A minibinder against a zinc-binding protein, one step at a time

A lone tryptophan, the only one in the target, sat in a loop at the site examined here. The target was a zinc-binding protein, and the rest of the site mixed helices, loops and a little strand, with both charged and nonpolar side chains. The binder was a minibinder of 73 residues.

Target sequence: MNELPKVGIISCSGEDCPGGNISREATLKVLHDLRPDETATICLPLFLAGGEGERGFAKRFPTITVDGCGKLCAAIGTARYSNKPTVEINLEDYADFSSLKTDEKWHIQEHSSNLVEQLATDIANHVDKIRSLLE

Starting binder sequence: NEEQGASPHELAIYAEMIYYHFRDFLRYYERYGSYYDFDISDEDVDFVRDVYDAAVAEYGGEDALEEWIEENQ

Modelled complex:
Amino acid sequence: MNELPKVGIISCSGEDCPGGNISREATLKVLHDLRPDETATICLPLFLAGGEGERGFAKRFPTITVDGCGKLCAAIGTARYSNKPTVEINLEDYADFSSLKTDEKWHIQEHSSNLVEQLATDIANHVDKIRSLLE
Amino acid sequence: NEEQGASPHELAIYAEMIYYHFRDFLRYYERYGSYYDFDISDEDVDFVRDVYDAAVAEYGGEDALEEWIEENQ
């Protein structure tokens, strides 16, 4: 049995920026491939719209927020309606997205696979660090 | 959803999250019948839509809500 709580990951749901798509893809990779037994997620719109159970997410799990841009909607929404995130990741710190056009949002997966892998690895490392601090 | 004790700037951040993020989520779901590979039910989508519609109505429509957000950021 898993004695430590899972680590929550909440990613940006924006479709108009490449960072939003990269953050979602990286989060899903951690959940499905890298740390499937140690992580949980909730989609950001459902989390923000939800009742007491959904908004308790960051109270139940130490939570990493992954935002695709400097507006930090996942981090701000989590802190306001649940609990302060343990780790806040902003994709603008990883790469310069200013050169990408908004009409490329549905194709970002092919152009940014290295960033998705890098971000997913970094998220997984944060998961490991958070869990080691719990015991 | 909350109205008491929040500054206009804080309300604008929340309104922006609801208007743009919910709108993008609902548009994606309408187009594809799913949201990426998240495990989301039709009931969850209806709940998000109801919250979005209520927020839009509170401000008098999507254009009015968007204008309010821009004026209060």

Nothing was measured; all structures and outcomes were computed predictions. Each step made substitutions in the template, meaning the best binder up to that point, and was compared with it. Residues below belong to the binder unless they are called the target's.

Step 1 was E3F+F38Y. Modelled with the target, this variant seemed a far stronger binder, and it became the template. The starting design could not be placed reliably on the target, so there were no earlier contacts to compare. Loop residue Y38 lay against the target's R24, L28, T41, I42 and C43 and formed a hydrogen bond to target S11, whereas F3, also in a loop, found no lasting partner. Tyrosine keeps the ring of phenylalanine and adds a hydroxyl, which plausibly suited this partly polar patch, but neither substitution was tested alone.

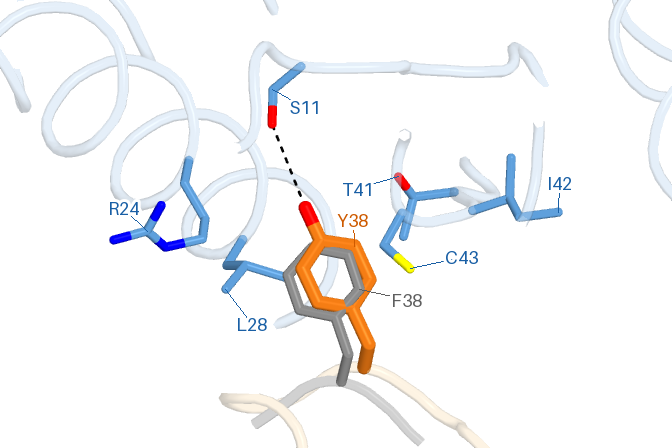
F38Y is shown with the old side chain in gray, the new one in orange, and target residues including S11, R24, L28 and C43 in blue. Here and below, any dashes link polar atoms that lie close in one sampled model; the discussion ignores those that don't recur across predictions.

Step 2, Y36D, appeared in the model to leave the binder worse at binding, and the template stayed. Loop residue Y36 had rested on target R24 and hydrogen-bonded to the target's E15 and R24. Aspartate formed a salt bridge with that arginine and touched target L28, but hydrogen bonds were lost from H21 to the backbone of target G14 and from the D37 backbone to target H32. A new charge pair apparently could not make up for the tyrosine's reach and broad ring.

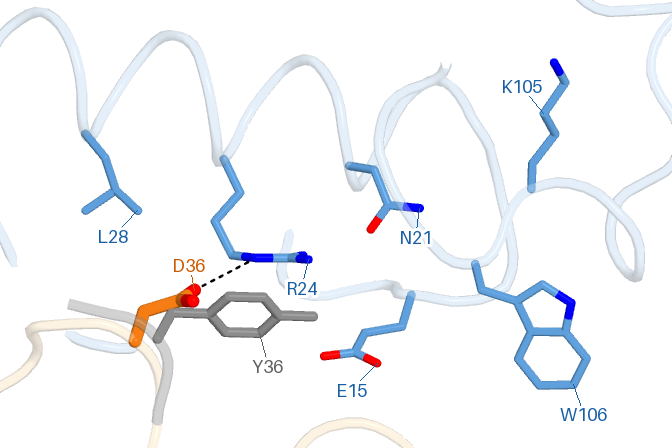
Y36D is shown beside the target's E15, R24, L28 and W106.

Step 3, E16S+H21F, yielded a binder predicted to grip about as firmly as the template, and it was not kept. Both positions lay in the first helix. Serine gave up the salt bridge between E16 and target K71. Phenylalanine lost the histidine's hydrogen bond to target G14 but spread over the target's S13, G14, L44 and C73. Extra packing may have offset the lost polar contacts, although the pair could not be separated.

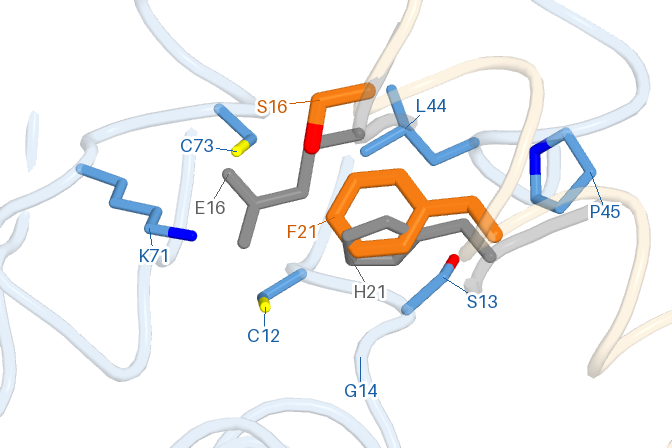
E16S+H21F is shown with the target's S13, G14, L44, K71 and C73.

Step 4 was E2D, which frankly looked like a wash in the prediction and left the template unchanged. E2, in the loop at the start of the chain, had only grazed target R80, and the shorter aspartate held no steady contact. A salt bridge from R23 to target D16 also vanished, at no evident cost.

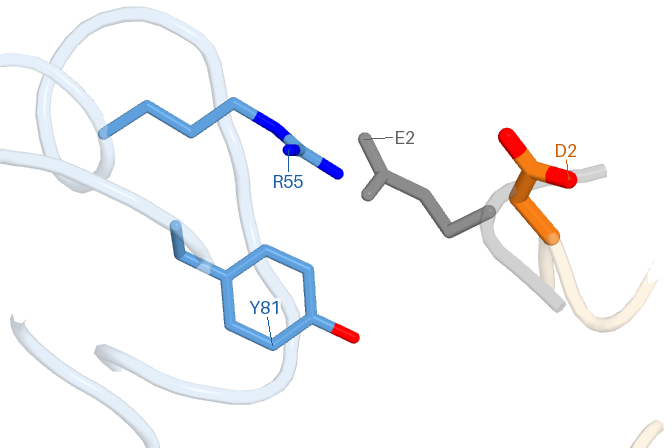
E2D is shown with the target's R55 and Y81.

Step 5 swapped in Y28M, which impaired predicted binding and was dropped. Y28, in the first helix, had just brushed target E15, and methionine settled against it more fully. However, the hydrogen bonds from H21 to target G14 and from D37 to target H32 disappeared. The rigid ring may have helped to position its neighbours in a way that a flexible chain could not.

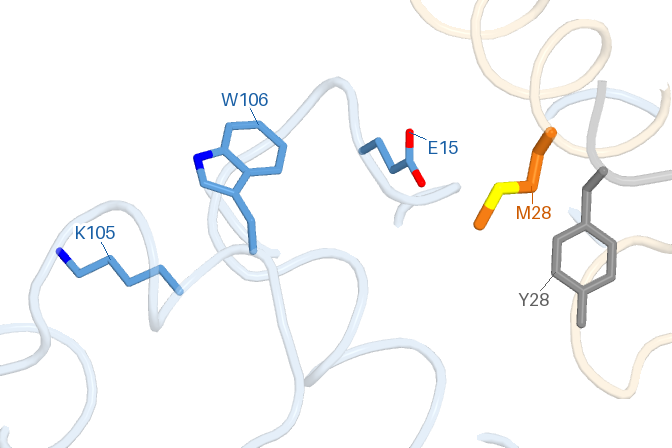
Y28M is shown near the target's E15, K105 and W106.

Step 6 was H21T+V48L, and modelled recognition of the target was poorer than with the template, which was retained. Threonine lost the hydrogen bond to target G14, bonded through its backbone to target S13, and met the target's L44, P45 and L48. In the second helix, leucine kept the valine's contacts with target P45 and L46 but lost target A49. Either the smaller residue at 21 or the larger one at 48 could have spoiled the fit.

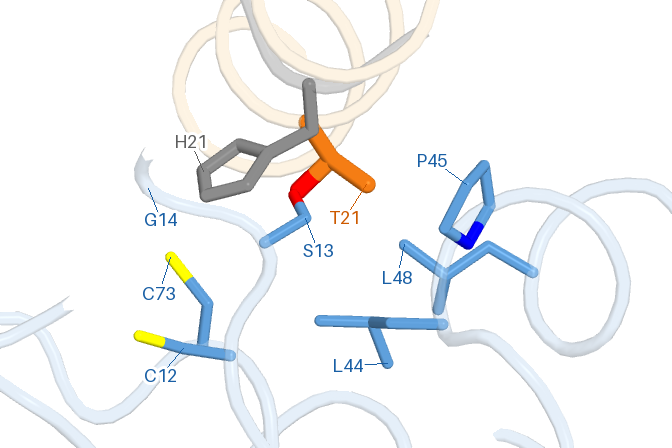
H21T is shown among the target's S13, G14, L44, P45 and L48.

Step 7 gave the I13L variant, which in the modelled complex seemed no different as a binder and was not carried forward. I13, in the first helix, had no persistent contact, whereas leucine reached target I76. An added nonpolar contact was therefore not enough in itself.

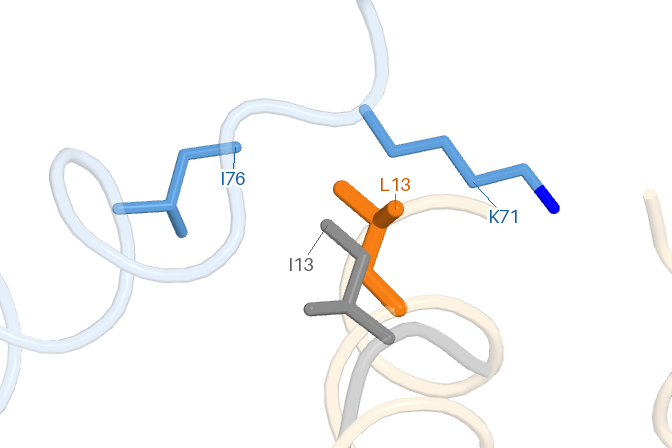
I13L is shown with the target's K71 and I76.

Step 8, Y36I, appeared to make the binder worse at binding in the model, so the template stood. Isoleucine lay against the target's R24 and L28 but had no hydroxyl to replace the tyrosine's hydrogen bonds. Nearby, D37 lost its bond to target H32, and Y38 came away from target R24. Nonpolar bulk alone seemed insufficient in this loop.

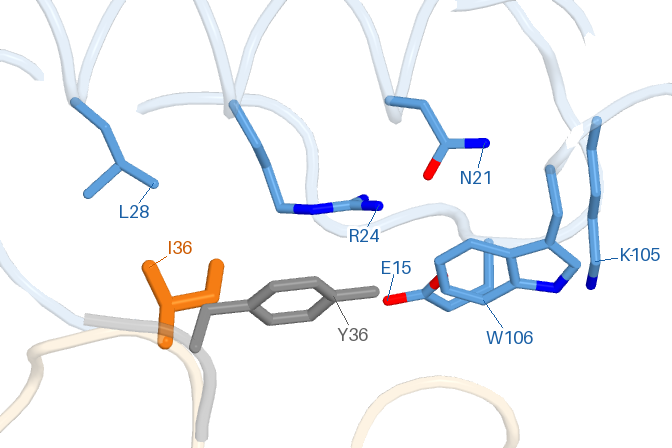
Y36I is shown beside the target's E15, R24 and L28.

Step 9, F47I, produced a binder expected to grip the target more firmly, and it became the template. In the second helix, phenylalanine had covered the target's A49 and G50, whereas isoleucine sat against the target's L46 and A49. The compact, branched side chain probably nested better against this nonpolar helical surface. Elsewhere, Y14 gained packing and a hydrogen bond with target R80, while D37 stopped packing against target H32.

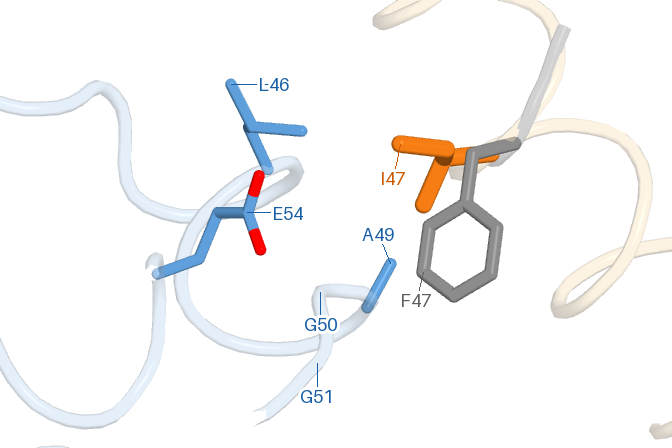
F47I is shown with the target's L46, A49 and G50.

Step 10 was F22L, which looked like a large improvement in predicted binding and was adopted as the template. F22, in the first helix, had touched the target's P45, L48 and A49. Leucine kept target P45 and A49, and its neighbour H21 now reached the target's L44, P45 and L48. Trimming the ring may have let the histidine settle onto this surface. The gain came despite some losses, including the hydrogen bond from Y36 to target R24.

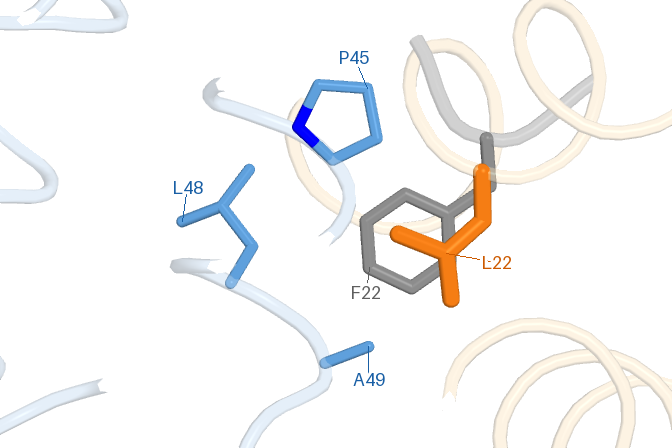
F22L is shown with the target's P45, L48 and A49.

Step 11 introduced M17L+I40R, which severely impaired computed binding and was discarded. In the first helix, leucine met the same partners as methionine, the target's L48, C73 and G77. Loop residue I40 had skimmed target C43, and arginine instead leaned on target L46. H21 lost target P45, and D37 lost its bond to target H32. A charge beside a nonpolar patch could have been costly, as could branching at 17, but the blame could not be divided.

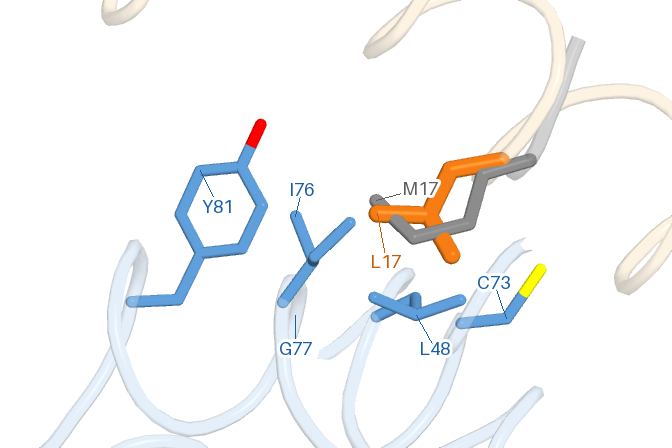
M17L is shown among the target's L48, C73 and G77.

Step 12 was A6L+D24Q, in which predicted recognition fell below that of the template, and it was set aside. Loop residue A6 had no steady contact, and leucine scarcely reached target R80. In the first helix, glutamine removed the closeness of like charges between D24 and target E15 while keeping the hydrogen bond to that residue's backbone. That would ordinarily be favorable, and apart from H21 leaving target P45, the contacts did little to explain the result.

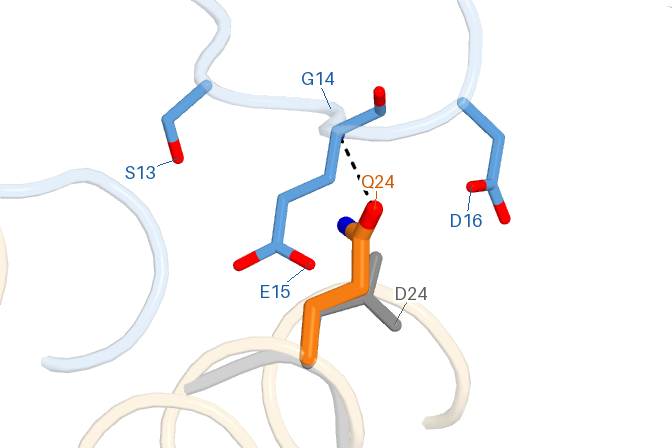
D24Q is shown beside the target's G14, E15 and D16.

Step 13 tried Y36I on the newer template, and in the modelled complex it seemed a far weaker binder. It was not kept. Isoleucine touched target R24 just as tyrosine had, but H21 parted from target P45 and D37 lost its bond to target H32. The harm seemed to extend beyond the substituted position.

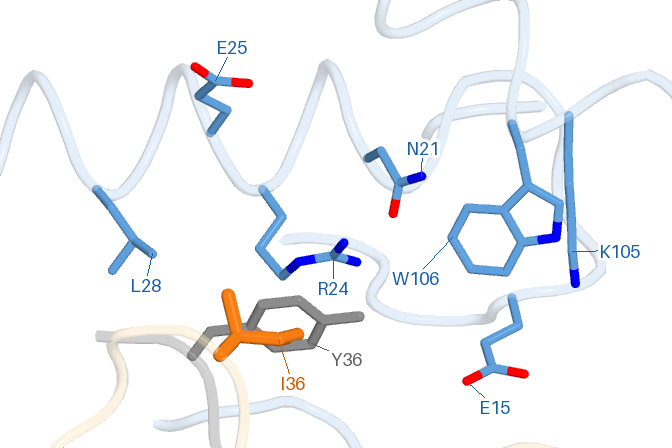
Y36I is shown with the target's N21, R24, E25 and W106.

Step 14, Y36P, appeared to leave the modelled binder far worse at binding, and the template remained. Proline made only glancing contact with target R24, where tyrosine had packed. F25 and Y35 both lost target C43, and H21 lost target P45. Proline restricts the backbone and has little reach, so it may have reshaped the loop and disturbed the adjoining packing.

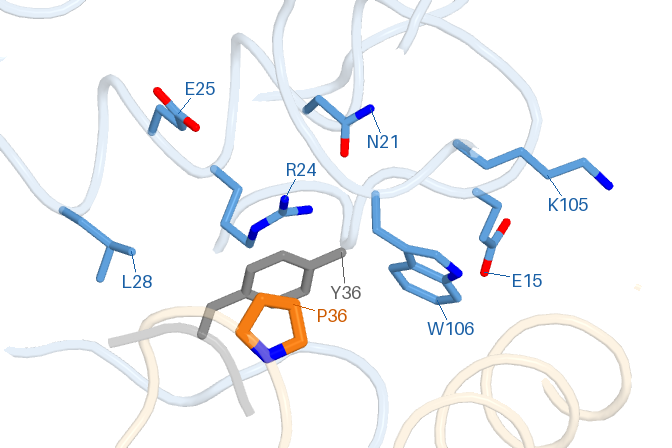
Y36P is shown near the target's R24, L28 and W106.

Step 15, Y36W, gave a binder predicted to hold the target less firmly than the template, and it was passed over. Tryptophan kept target R24 and added target N21, yet the links from H21 to target P45 and from D37 to target H32 were lost. The penalty was smaller than for isoleucine or proline on the same template, suggesting that an aromatic ring helped but that tyrosine's size or hydroxyl suited the site better.

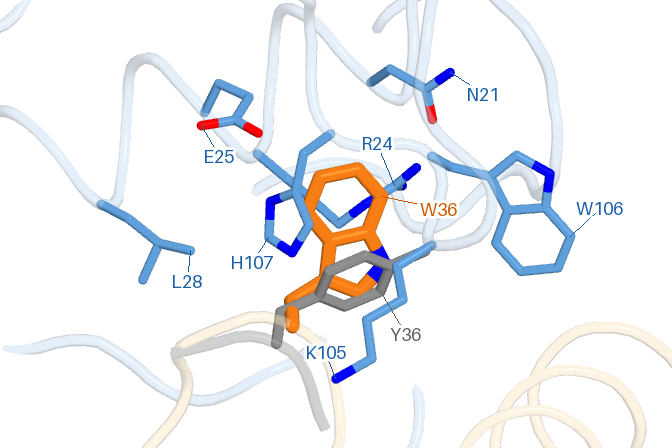
Y36W is shown beside the target's N21, R24 and W106.

Step 16 was E2N+V51A, which looked like an improvement in the prediction and became the template. By this stage, E2 had formed a salt bridge with target R55, a backbone hydrogen bond to target R80 and a contact with target Y81, and asparagine kept none of these. In the second helix, alanine touched target A49 as valine had. A smaller side chain might have eased the fit there, but the contacts did not account for the gain, and neither substitution was isolated.

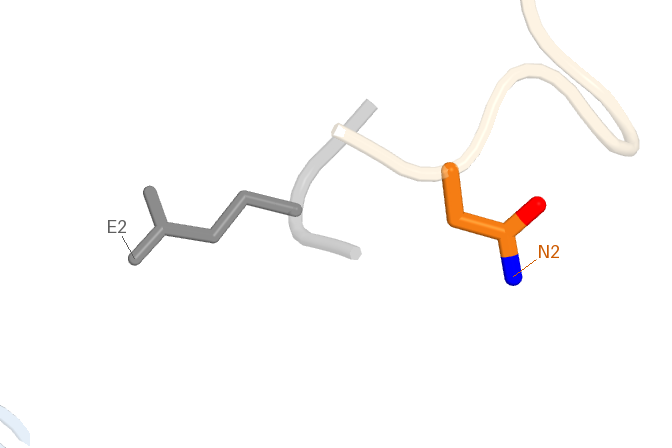
E2N is shown with the old binder laid onto the new pose and no target residue close enough to be drawn.

Step 17 swapped in M17R+I47S, which sharply reduced predicted binding and was rejected. Arginine hydrogen-bonded to the backbone of target K71 and touched the target's C73 and I76, but gave up the methionine's contacts with target L48 and G77. Serine hardly reached the target's L46 and A49, against which isoleucine had rested. Both substitutions put polar groups where nonpolar side chains had packed, so either or both could have been responsible.

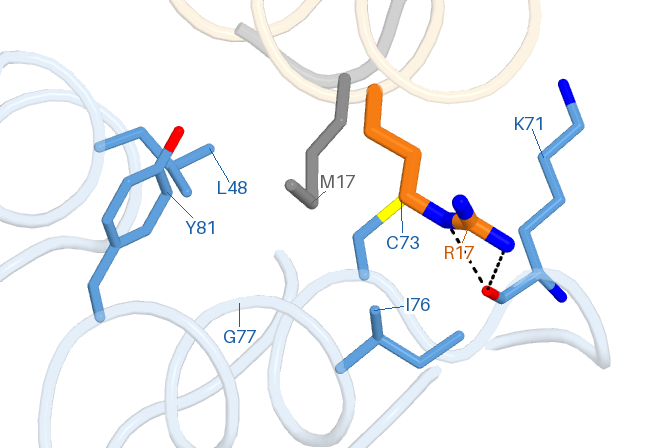
M17R is shown among the target's L48, K71, C73, I76 and G77.

The best design of the series was the template from step 16. It carried E2N+E3F+F22L+F38Y+F47I+V51A, had a confidently modelled interface, and was predicted to bind far better than the start.

Final binder sequence: NNFQGASPHELAIYAEMIYYHLRDFLRYYERYGSYYDYDISDEDVDIVRDAYDAAVAEYGGEDALEEWIEENQ

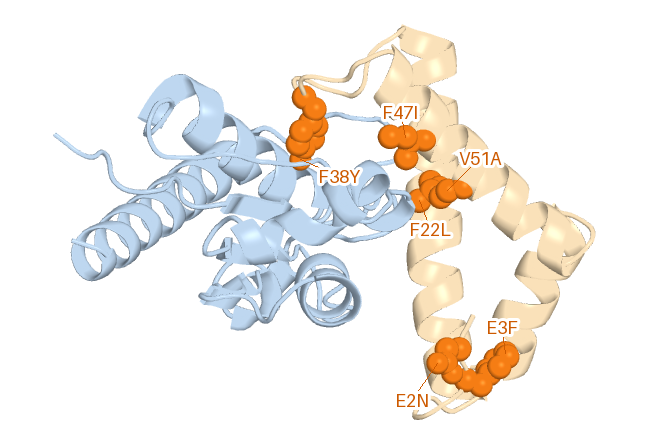
The whole final complex is shown with the target in pale blue, the binder in pale orange, and the side chains that differ from the start as orange spheres.

Taken together, the predictions favored nonpolar side chains of modest size against the target's helical stretch from L44 to A49. L22 and I47 each did better there than phenylalanine, and M17, H21, F25, V48 and A51 filled out that face. The case for methionine at 17, valine at 48 and alanine at 51 rested on paired substitutions, as did the hint that position 21 preferred a ring.

The predictions also favored a tyrosine-rich loop, with Y35 against the target's S13, C43 and P45, Y36 against the target's R24 and W106, and Y38 against the target's R24, L28, T41 and C43. Y28, R31 and Y32 joined Y36 around the target's tryptophan. Tyrosine at 36 outperformed every replacement tried. By contrast, the hydrogen bond from Y38 to target S11 was absent from the best design, and position 2 needed no target contact at all. The models argued against replacing Y36, exchanging Y28 for methionine and, less certainly, bringing charged or polar side chains to positions 17, 40 and 47.